Researcher: This site mixes greasy side chains with charged ones, so a binder has to cover hydrophobic surface without stranding a charge away from water. Our target is an ArnR1-like winged helix-turn-helix domain-containing protein from a Candidatus Woesearchaeota archaeon.

The target sequence is: MKQRRSREEVIHDMLFAIQQKGGAIKPTHLLYKANLSHDALQRYLEDLIKAGLVAEEKVKGGRKNFVLQESGYHFLEQYKKFKEFSDAFGI

The starting binder, a nanobody, is: QVQLVESGGGLVQAGGSLRLSCAASGINFGFSVMAWYRQDPGKQRALVARINLAGRTEYDDSVKGRFTISRDNAKNTVHLQMNSLKPEDTAVYYCNAWDLLTGEDYWGQGTQVTVSS

Predicted structure:
């Protein structure tokens, strides 16, 4: 990694990846899309689940998906507005 | 500067009620998981109730059905309604905020709850 992302950027990227997959994503696909180590992914996922932005959904065969919750979609909307404001004012 | 200010504690007889309030400033309240912890002398703080960003709640088994946590994001406040109080509920109660955006925990100074038999 040439330059590390901030915590907020990582959270955004994870939630965005889930949204781009239609609101649910497999763990292995999220790992790839988030560009994180397995350990970092687990720590962030625990935080996002604790916060209520992501939930686990069990699917047939004992596998699980990560599902974007309403608060996760809201986070993405608020993040977009913040970025538009920041870019407009050079912040 | 972050401030969490608890209020509503005091002395109450068994079977009574109290409502604890926590006013938060200087934090990302809408992006914080809010909680109430209790501390007995010589022990670690223990979770009593937690409420996440979506309003989903968790309770320690000993308080389920008696205590209710709630939040008001417009006023940056969290409350703990404590009903059917028992002497074993006697403790210092702390407001906690865990900020998702920074990963930081913040704590209030605590408010004493004393339940007489």
């Amino acid at each position: 990694m040439k330059q590390r992302r901030s915590r907020e950027e990582v959270i955004h990227d994870m939630l965005f990846a889930i949204q781009q997959k239609g609101g649910a994503i497999k763990p292995t696909h999220l790992l790839y899309k988030a560009n994180l180590s397995h350990d970092a992914l687990q720590r962030y996922l625990e935080d996002l689940i604790k916060a209520g932005l992501v939930a686990e959904e069990k699917v047939k065969g004992g596998r699980k998906n990560f599902v974007l919750q309403e608060s996760g979609y809201h986070f993405l909307e608020q993040y977009k507005k913040f970025k538009e404001f920041s870019d407009a004012f050079g912040i | 500067q972050v401030q969490l200010v608890e209020s509503g504690g005091g002395l109450v007889q068994a079977g009574g009620s109290l409502r604890l309030s926590c006013a938060a400033s200087g934090i990302n309240f809408g992006f914080s998981v809010m909680a109430w912890y209790r501390q007995d002398p010589g022990k670690q703080r223990a979770l009593v109730a937690r409420i996440n960003l979506a309003g989903r709640t968790e309770y320690d088994d000993s308080v389920k059905g008696r205590f209710t946590i709630s939040r008001d994001n417009a006023k940056n406040t969290v409350h703990l309604q404590m009903n059917s109080l028992k002497p074993e509920d006697t403790a210092v109660y702390y407001c906690n905020a865990w900020d998702l955006l920074t990963g930081e925990d913040y704590w209030g100074q605590g408010t004493q709850v004393t339940v007489s038999s």

Modeller: All the structures and binding outcomes here are computed, not measured. Numbering runs sequentially along each chain, without an antibody scheme. Each variant is made from the baseline, the best design so far, and compared with it.

Researcher: Binder E104, in CDR3, has no lasting contact with the target. Would you expect E104->R to help?

Modeller: Yes, it is predicted to help, and it enters the baseline. R104 makes no lasting contact either, so the contacts don't explain the gain.

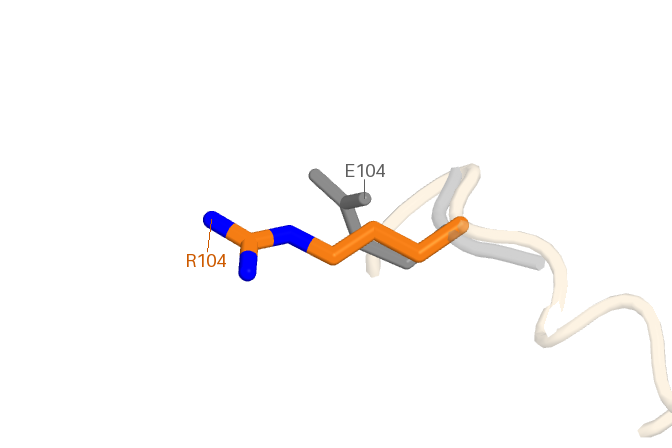
E104->R has no target residue near enough to draw; close-ups show old side chains in gray, new ones in orange and target residues in blue. In every panel, a dashed line is a polar contact in that particular model; the description keeps to bonds found in a majority of the models.

Researcher: Binder L100, in CDR3, lies against target I11, D47, A51 and L53, and its backbone hydrogen-bonds to R7. Could L100->F give a tighter hold?

Modeller: No, the predicted hold is looser. The ring keeps the backbone bond and touches target L48 and F75, but leaves D47. Leucine's branched shape probably fits this hydrophobic patch better.

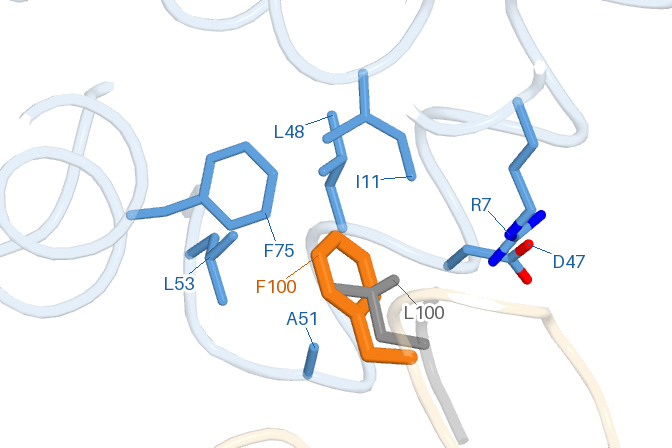
L100->F is shown with target R7, I11, D47, L48, A51, L53 and F75.

Researcher: Binder L101 rests against target E8 and F75. Does L101->D reduce the hold?

Modeller: Yes, the predicted hold falls sharply, and no reliable pose emerges. Aspartate would put a negative charge beside E8 and take hydrophobic cover from F75, both likely costs.

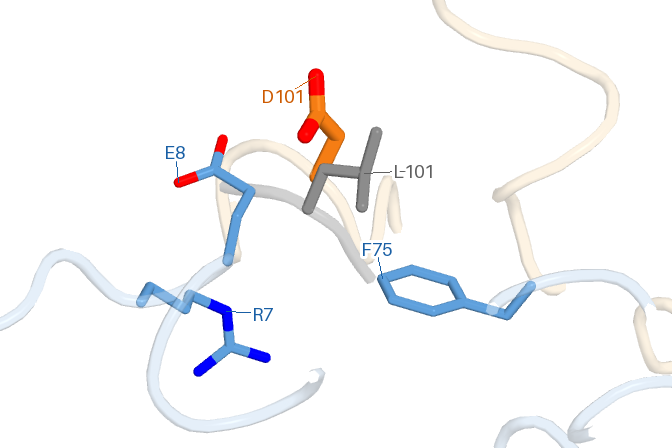
L101->D is overlaid on the earlier pose, with target R7, E8 and F75.

Researcher: At that same leucine, does L101->Y improve or worsen binding?

Modeller: It worsens predicted binding greatly. Tyrosine still meets target E8 and F75, but binder L100 loses D47. The larger side chain may nudge the loop out of place.

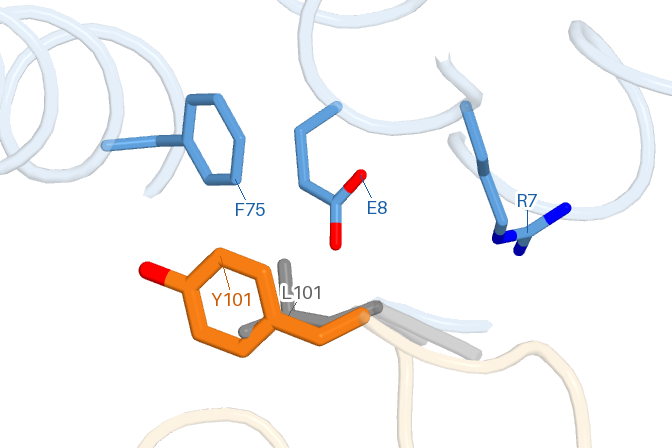
L101->Y is shown with target R7, E8 and F75.

Researcher: In CDR2, binder N52 touches target A51. Binder L53 touches target A51 and L53, and forms a backbone-to-backbone hydrogen bond with A51. Would N52->Y with L53->I disrupt binding?

Modeller: Yes, predicted binding is badly disrupted. Y52 meets target A51 and G52, and binder F31 gains Q78, but I53 loses the backbone bond and only grazes target L53, S71 and H74. Losing that bond may matter, though this variant cannot separate the mutations.

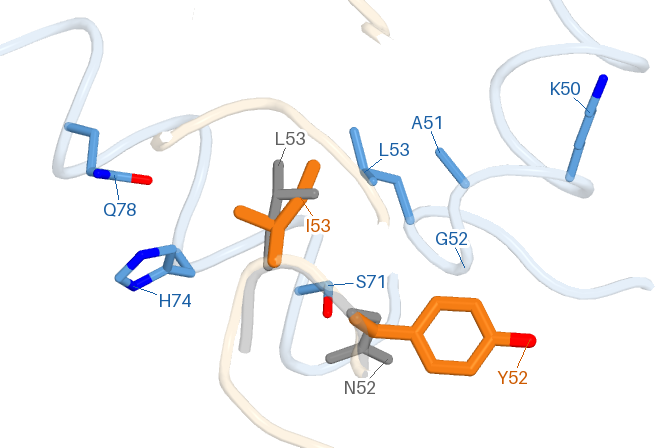
N52->Y and L53->I are shown near target A51, G52, L53, S71 and H74, with the old binder overlaid on the new pose.

Researcher: Binder W98, in CDR3, lies against target D47 and K50, while L100 covers the patch around I11 and A51. Should W98->Q with L100->V help engagement?

Modeller: No, it should hinder engagement greatly, by the prediction. Q98 has no lasting contact, and V100 keeps only A51 and the backbone bond to R7. Binder F31 gains target Q78 and N52 bonds to the K50 backbone, but that apparently cannot replace the lost packing.

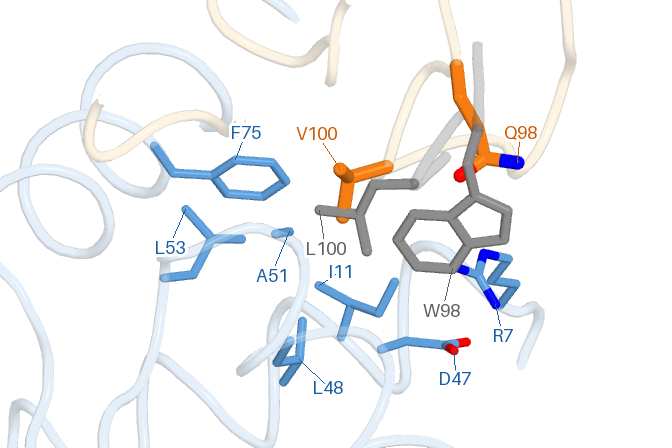
L100->V and W98->Q are shown with target R7, I11, D47, A51 and L53.

Researcher: Binder N52 and L100 both touch target A51. Could N52->K with L100->F tighten the hold?

Modeller: No, the modelled hold is far looser. K52 hydrogen-bonds to the target I49 backbone and touches K50 and A51. F100 again trades D47 for L48 and F75, while binder L101 loses F75. L100->F alone costs less, so the lysine probably adds a penalty, perhaps from sitting beside K50.

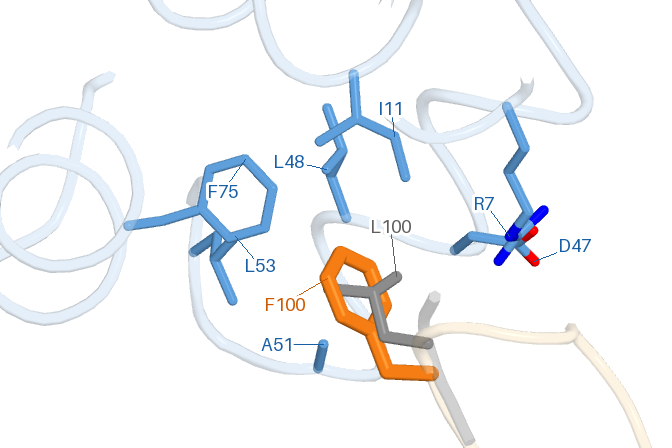
L100->F is shown with target I11, D47, L48, A51 and F75.

Researcher: Binder M34, in CDR1, and R56, in CDR2, make no lasting target contact. Does M34->L with R56->Q weaken the hold?

Modeller: No, the predicted hold becomes firmer, and both join E104->R in the baseline. L34 stays off the target, Q56 brushes G52, and binder N52 gains a hydrogen bond to the K50 backbone. CDR2 may settle better, but neither mutation can be credited alone.

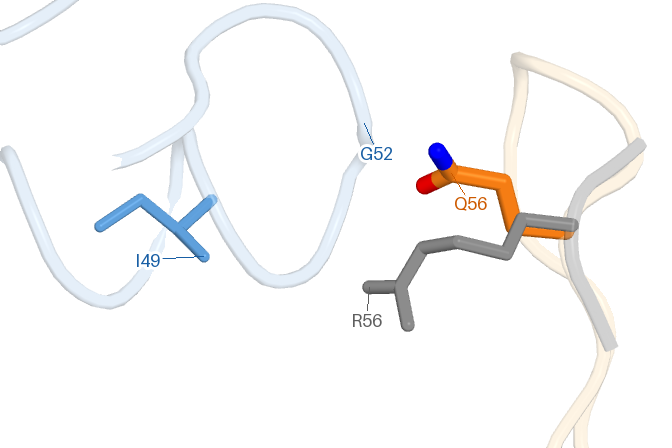
R56->Q is shown with target I49 and G52.

Researcher: Binder F31, in CDR1, shares target F75 with L101, which also touches E8. Does F31->Y with L101->Y improve or worsen binding?

Modeller: It worsens predicted binding. Both tyrosines keep the old partners, so the contacts offer no explanation. The result agrees with the earlier setback for L101->Y and leaves the effect of F31->Y uncertain.

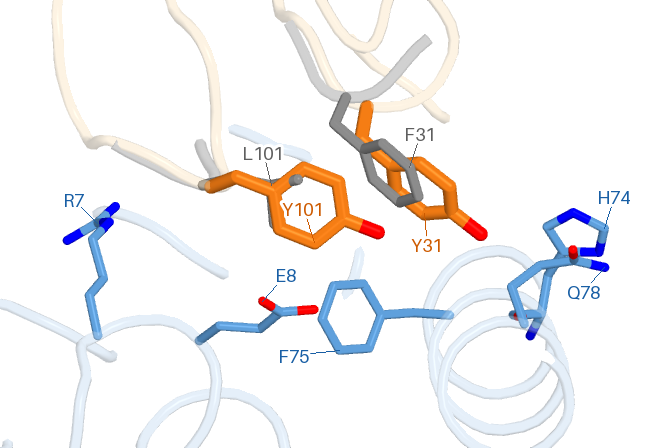
L101->Y and F31->Y are shown with target R7, E8, H74, F75 and Q78.

Researcher: Binder W98 covers target D47 and K50, and G103, also in CDR3, grazes R7. Would W98->F with G103->N disrupt binding?

Modeller: Yes, severely, in the prediction. N103 settles against target R7, but F98 only skims R7 and D47. Binder V33 loses K50, and L100 loses A51. The smaller ring may fail to span the surface that tryptophan covers, though asparagine could contribute too.

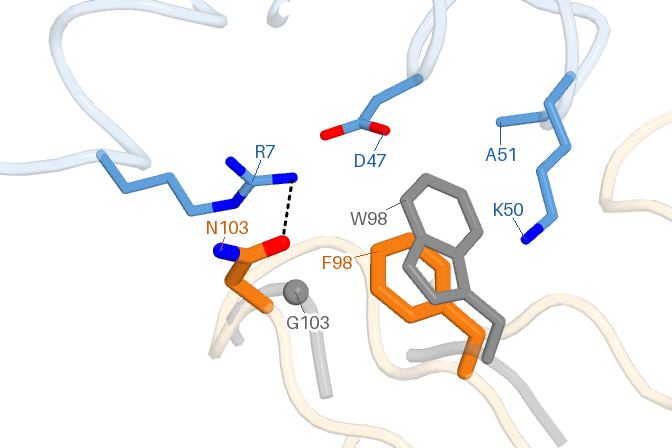
W98->F and G103->N are shown with target R7, D47, K50 and A51.

Researcher: Binder L53 holds target A51 by its backbone bond, L101 touches E8 and F75, and T102 brushes R7. Would you expect L53->F, L101->F and T102->V to help?

Modeller: No, a large loss is predicted. F101 adds target Y79, V102 still brushes R7, and binder D105 gains a salt bridge with K50. But F53 leaves A51 for target L53 and a backbone hydrogen bond to H74, and binder N52 loses both K50 and A51. CDR2 seems displaced, at a cost the new contacts do not repay.

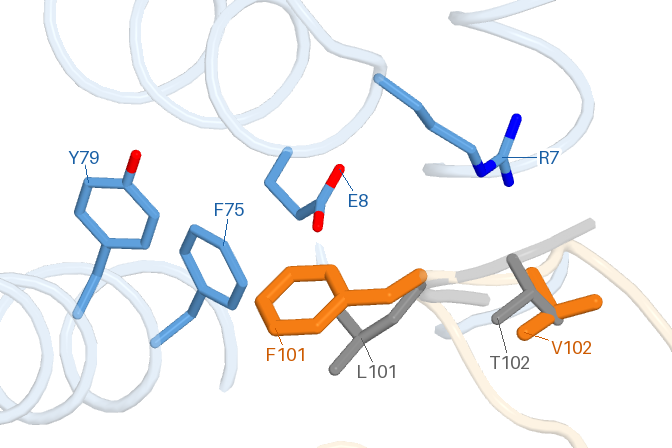
L101->F and T102->V are shown with target R7, E8, F75 and Y79.

Researcher: Binder L100 still sits among target I11, D47, A51 and L53. Could L100->H give a tighter hold?

Modeller: No, the predicted hold is much looser, with no trustworthy pose. A polar ring probably suits this largely hydrophobic patch poorly, since its nitrogens need hydrogen-bond partners.

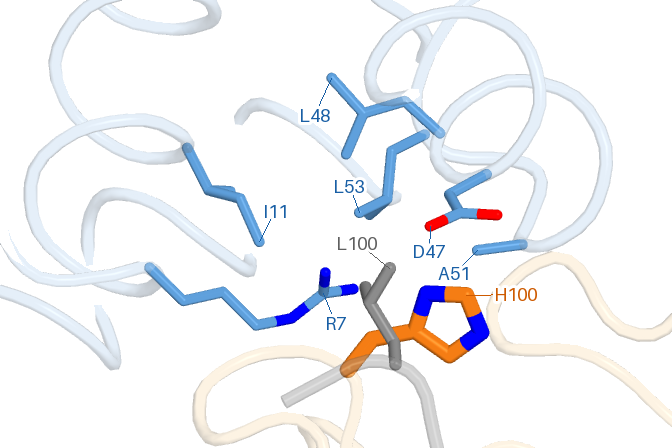
L100->H is shown with target R7, I11, D47, L48, A51 and L53.

Researcher: Binder L100 bonds to target R7 through its backbone, and G103 grazes the same arginine. Does L100->F with G103->E reduce the hold?

Modeller: Yes, the computed hold drops steeply. F100 keeps leucine's contacts and adds target L48, E103 forms a salt bridge with R7, and the binder L101 backbone bonds to R7 too. However, E103 also approaches the negative D47. That repulsion and the ring's fit may outweigh the additions.

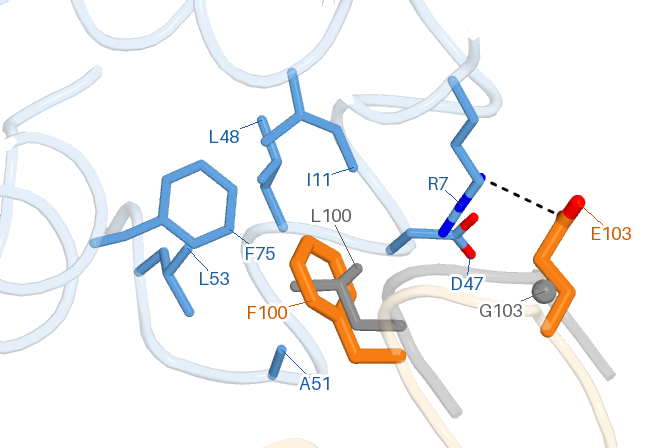
L100->F and G103->E are shown with target R7, I11, D47, L48 and A51.

Researcher: Binder N52 and L53 hydrogen-bond to the backbone of target K50 and A51 respectively, and binder A54 rests against G52. Do N52->F, L53->R and A54->S improve or worsen binding?

Modeller: They worsen predicted binding greatly, leaving no dependable pose. Phenylalanine cannot make asparagine's side-chain hydrogen bond, and arginine brings charge to a nonpolar contact. Either could be responsible, and serine's part is unknown.

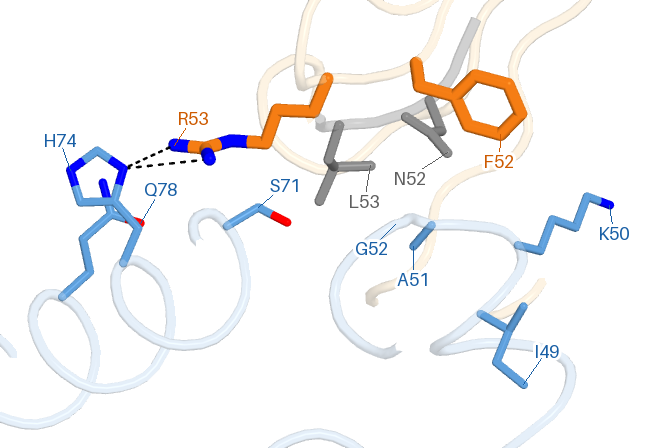
L53->R and N52->F are shown with target K50, A51, G52, S71 and H74.

Researcher: Binder F31 and L101 touch target F75, and L100 lies next door against I11 and A51. Would F31->Y, L100->F and L101->W disrupt binding?

Modeller: Yes, the modelled disruption is large. F100 and W101 both touch target F75, and W101 keeps E8 and adds a backbone bond to R7. Y31 loses lasting contact, and binder N52 loses its bond to K50. The enlarged CDR3 side chains may crowd CDR1 away from F75.

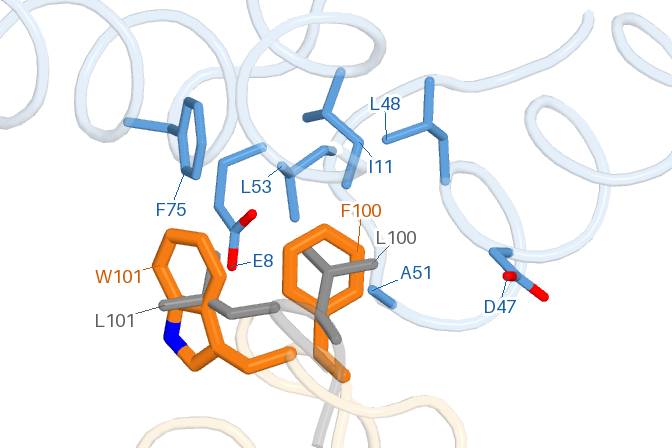
L100->F and L101->W are shown with target E8, I11, L48, A51 and F75.

Researcher: Binder N28, G30 and S32, in CDR1, have no lasting contacts. Would you expect N28->F, G30->Q and S32->N to help engagement?

Modeller: Yes, they are predicted to help, and all three enter the baseline. F28 and binder F31 now meet target F82, Q30 brushes Q78, and N32 stays clear, while binder V33 loses K50. An aromatic cluster around F82 is a plausible reason, though no mutation is isolated.

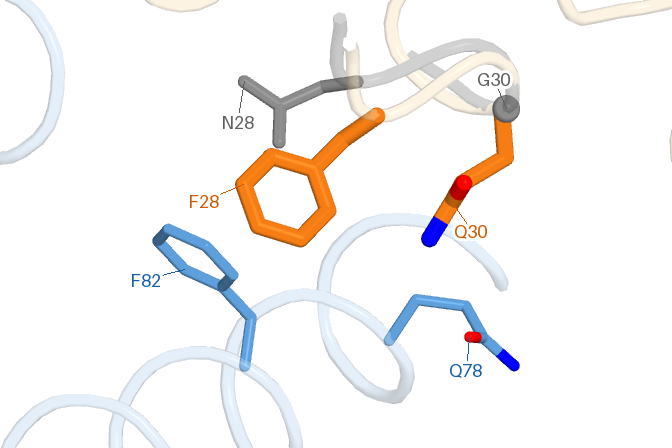
N28->F and G30->Q are shown with target Q78 and F82, with the old binder overlaid on the new pose.

Researcher: Binder N52 touches target A51 and bonds to the K50 backbone. Could N52->Y alone tighten the hold?

Modeller: No, the predicted hold is far looser. Y52 touches target A51 and G52 but lacks the hydrogen bond. Binder L53 gives up A51, backbone bond included, for S71 and F75, and binder A54 reaches E70. Binder R50 moves away from the like-charged K50, yet that brings no rescue. The bulky ring appears sufficient to dislodge CDR2.

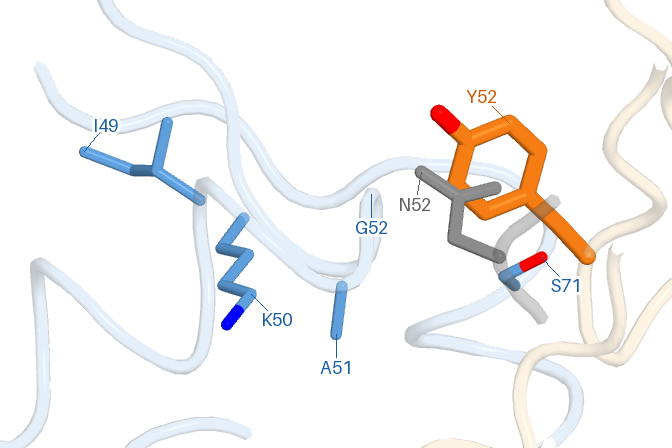
N52->Y is shown with target I49, K50, A51, G52 and S71.

Researcher: Binder V33 touches target A51, W98 covers D47 and K50, and D105 has no lasting contact. Do V33->Y, W98->E and D105->E reduce the hold?

Modeller: Yes, the predicted hold is reduced. Y33 bonds to the target D47 backbone and touches K50 and A51, while E98 and E105 make no lasting contact. Binder F31, L53 and A54 gain contacts, but L100 loses D47 and L48. Tyrosine may only partly fill tryptophan's role.

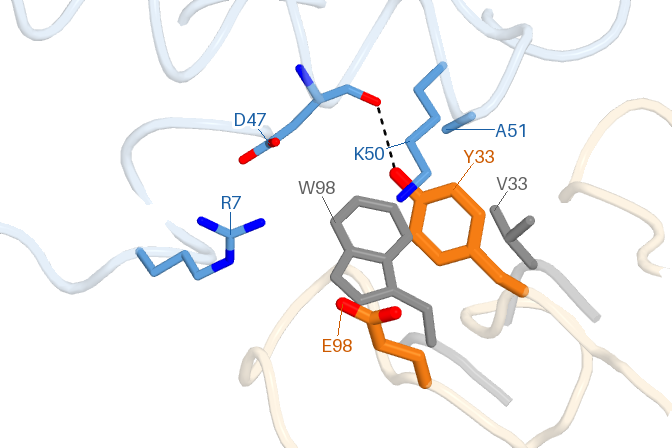
V33->Y and W98->E are shown with target R7, D47, K50 and A51.

Researcher: Binder G103 just brushes target R7. Does G103->D improve or worsen binding?

Modeller: Neither; the prediction is about neutral, so the baseline keeps glycine. D103 lies against target R7 but also near D47, and binder F28 loses F82. Gains and costs may roughly cancel.

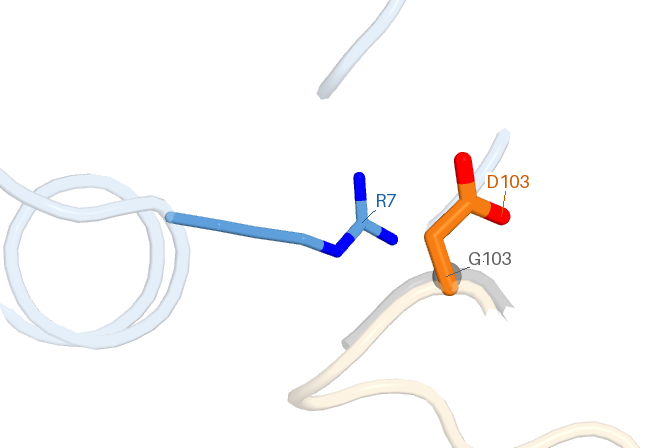
G103->D is shown with target R7.

Researcher: Which design comes out best, and what does this target want?

Modeller: The best carries N28->F, G30->Q, S32->N, M34->L, R56->Q and E104->R. Its predicted binding is far better than the start's, and its modelled interface is confident.

Its sequence is: QVQLVESGGGLVQAGGSLRLSCAASGIFFQFNVLAWYRQDPGKQRALVARINLAGQTEYDDSVKGRFTISRDNAKNTVHLQMNSLKPEDTAVYYCNAWDLLTGRDYWGQGTQVTVSS

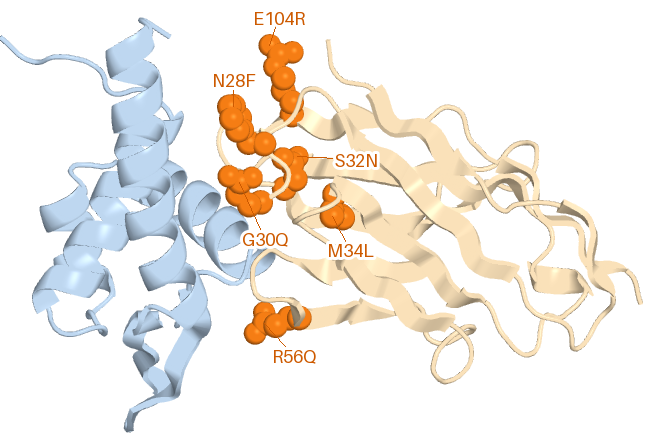
The final complex has the target in pale blue, the binder in pale orange and the side chains changed from the start as orange spheres.

Modeller: The predictions favor leucine at binder 100, against target I11, D47, L48, A51 and F75 with its backbone bonded to R7, and at 101, against E8, F75 and Y79. Every variant replacing either fares worse. The same is true of W98, over target D47 and K50, although it is only changed alongside other residues.

In CDR2 they favor a compact hydrogen-bonding residue, N52, for the target K50 backbone, with binder L53 bonded to the A51 backbone. In CDR1 they favor phenylalanines at 28 and 31, covering target F75, Q78 and F82. The gains come from changing positions that have no lasting contact beforehand, while the existing core stays in place.

They disfavor rings at binder 100 and 101, an acid at 101 and bulk at 52. An acid at 103 brings no predicted gain, perhaps because target D47 lies close to R7. Extra contacts, even salt bridges, do not by themselves improve predicted binding to this target.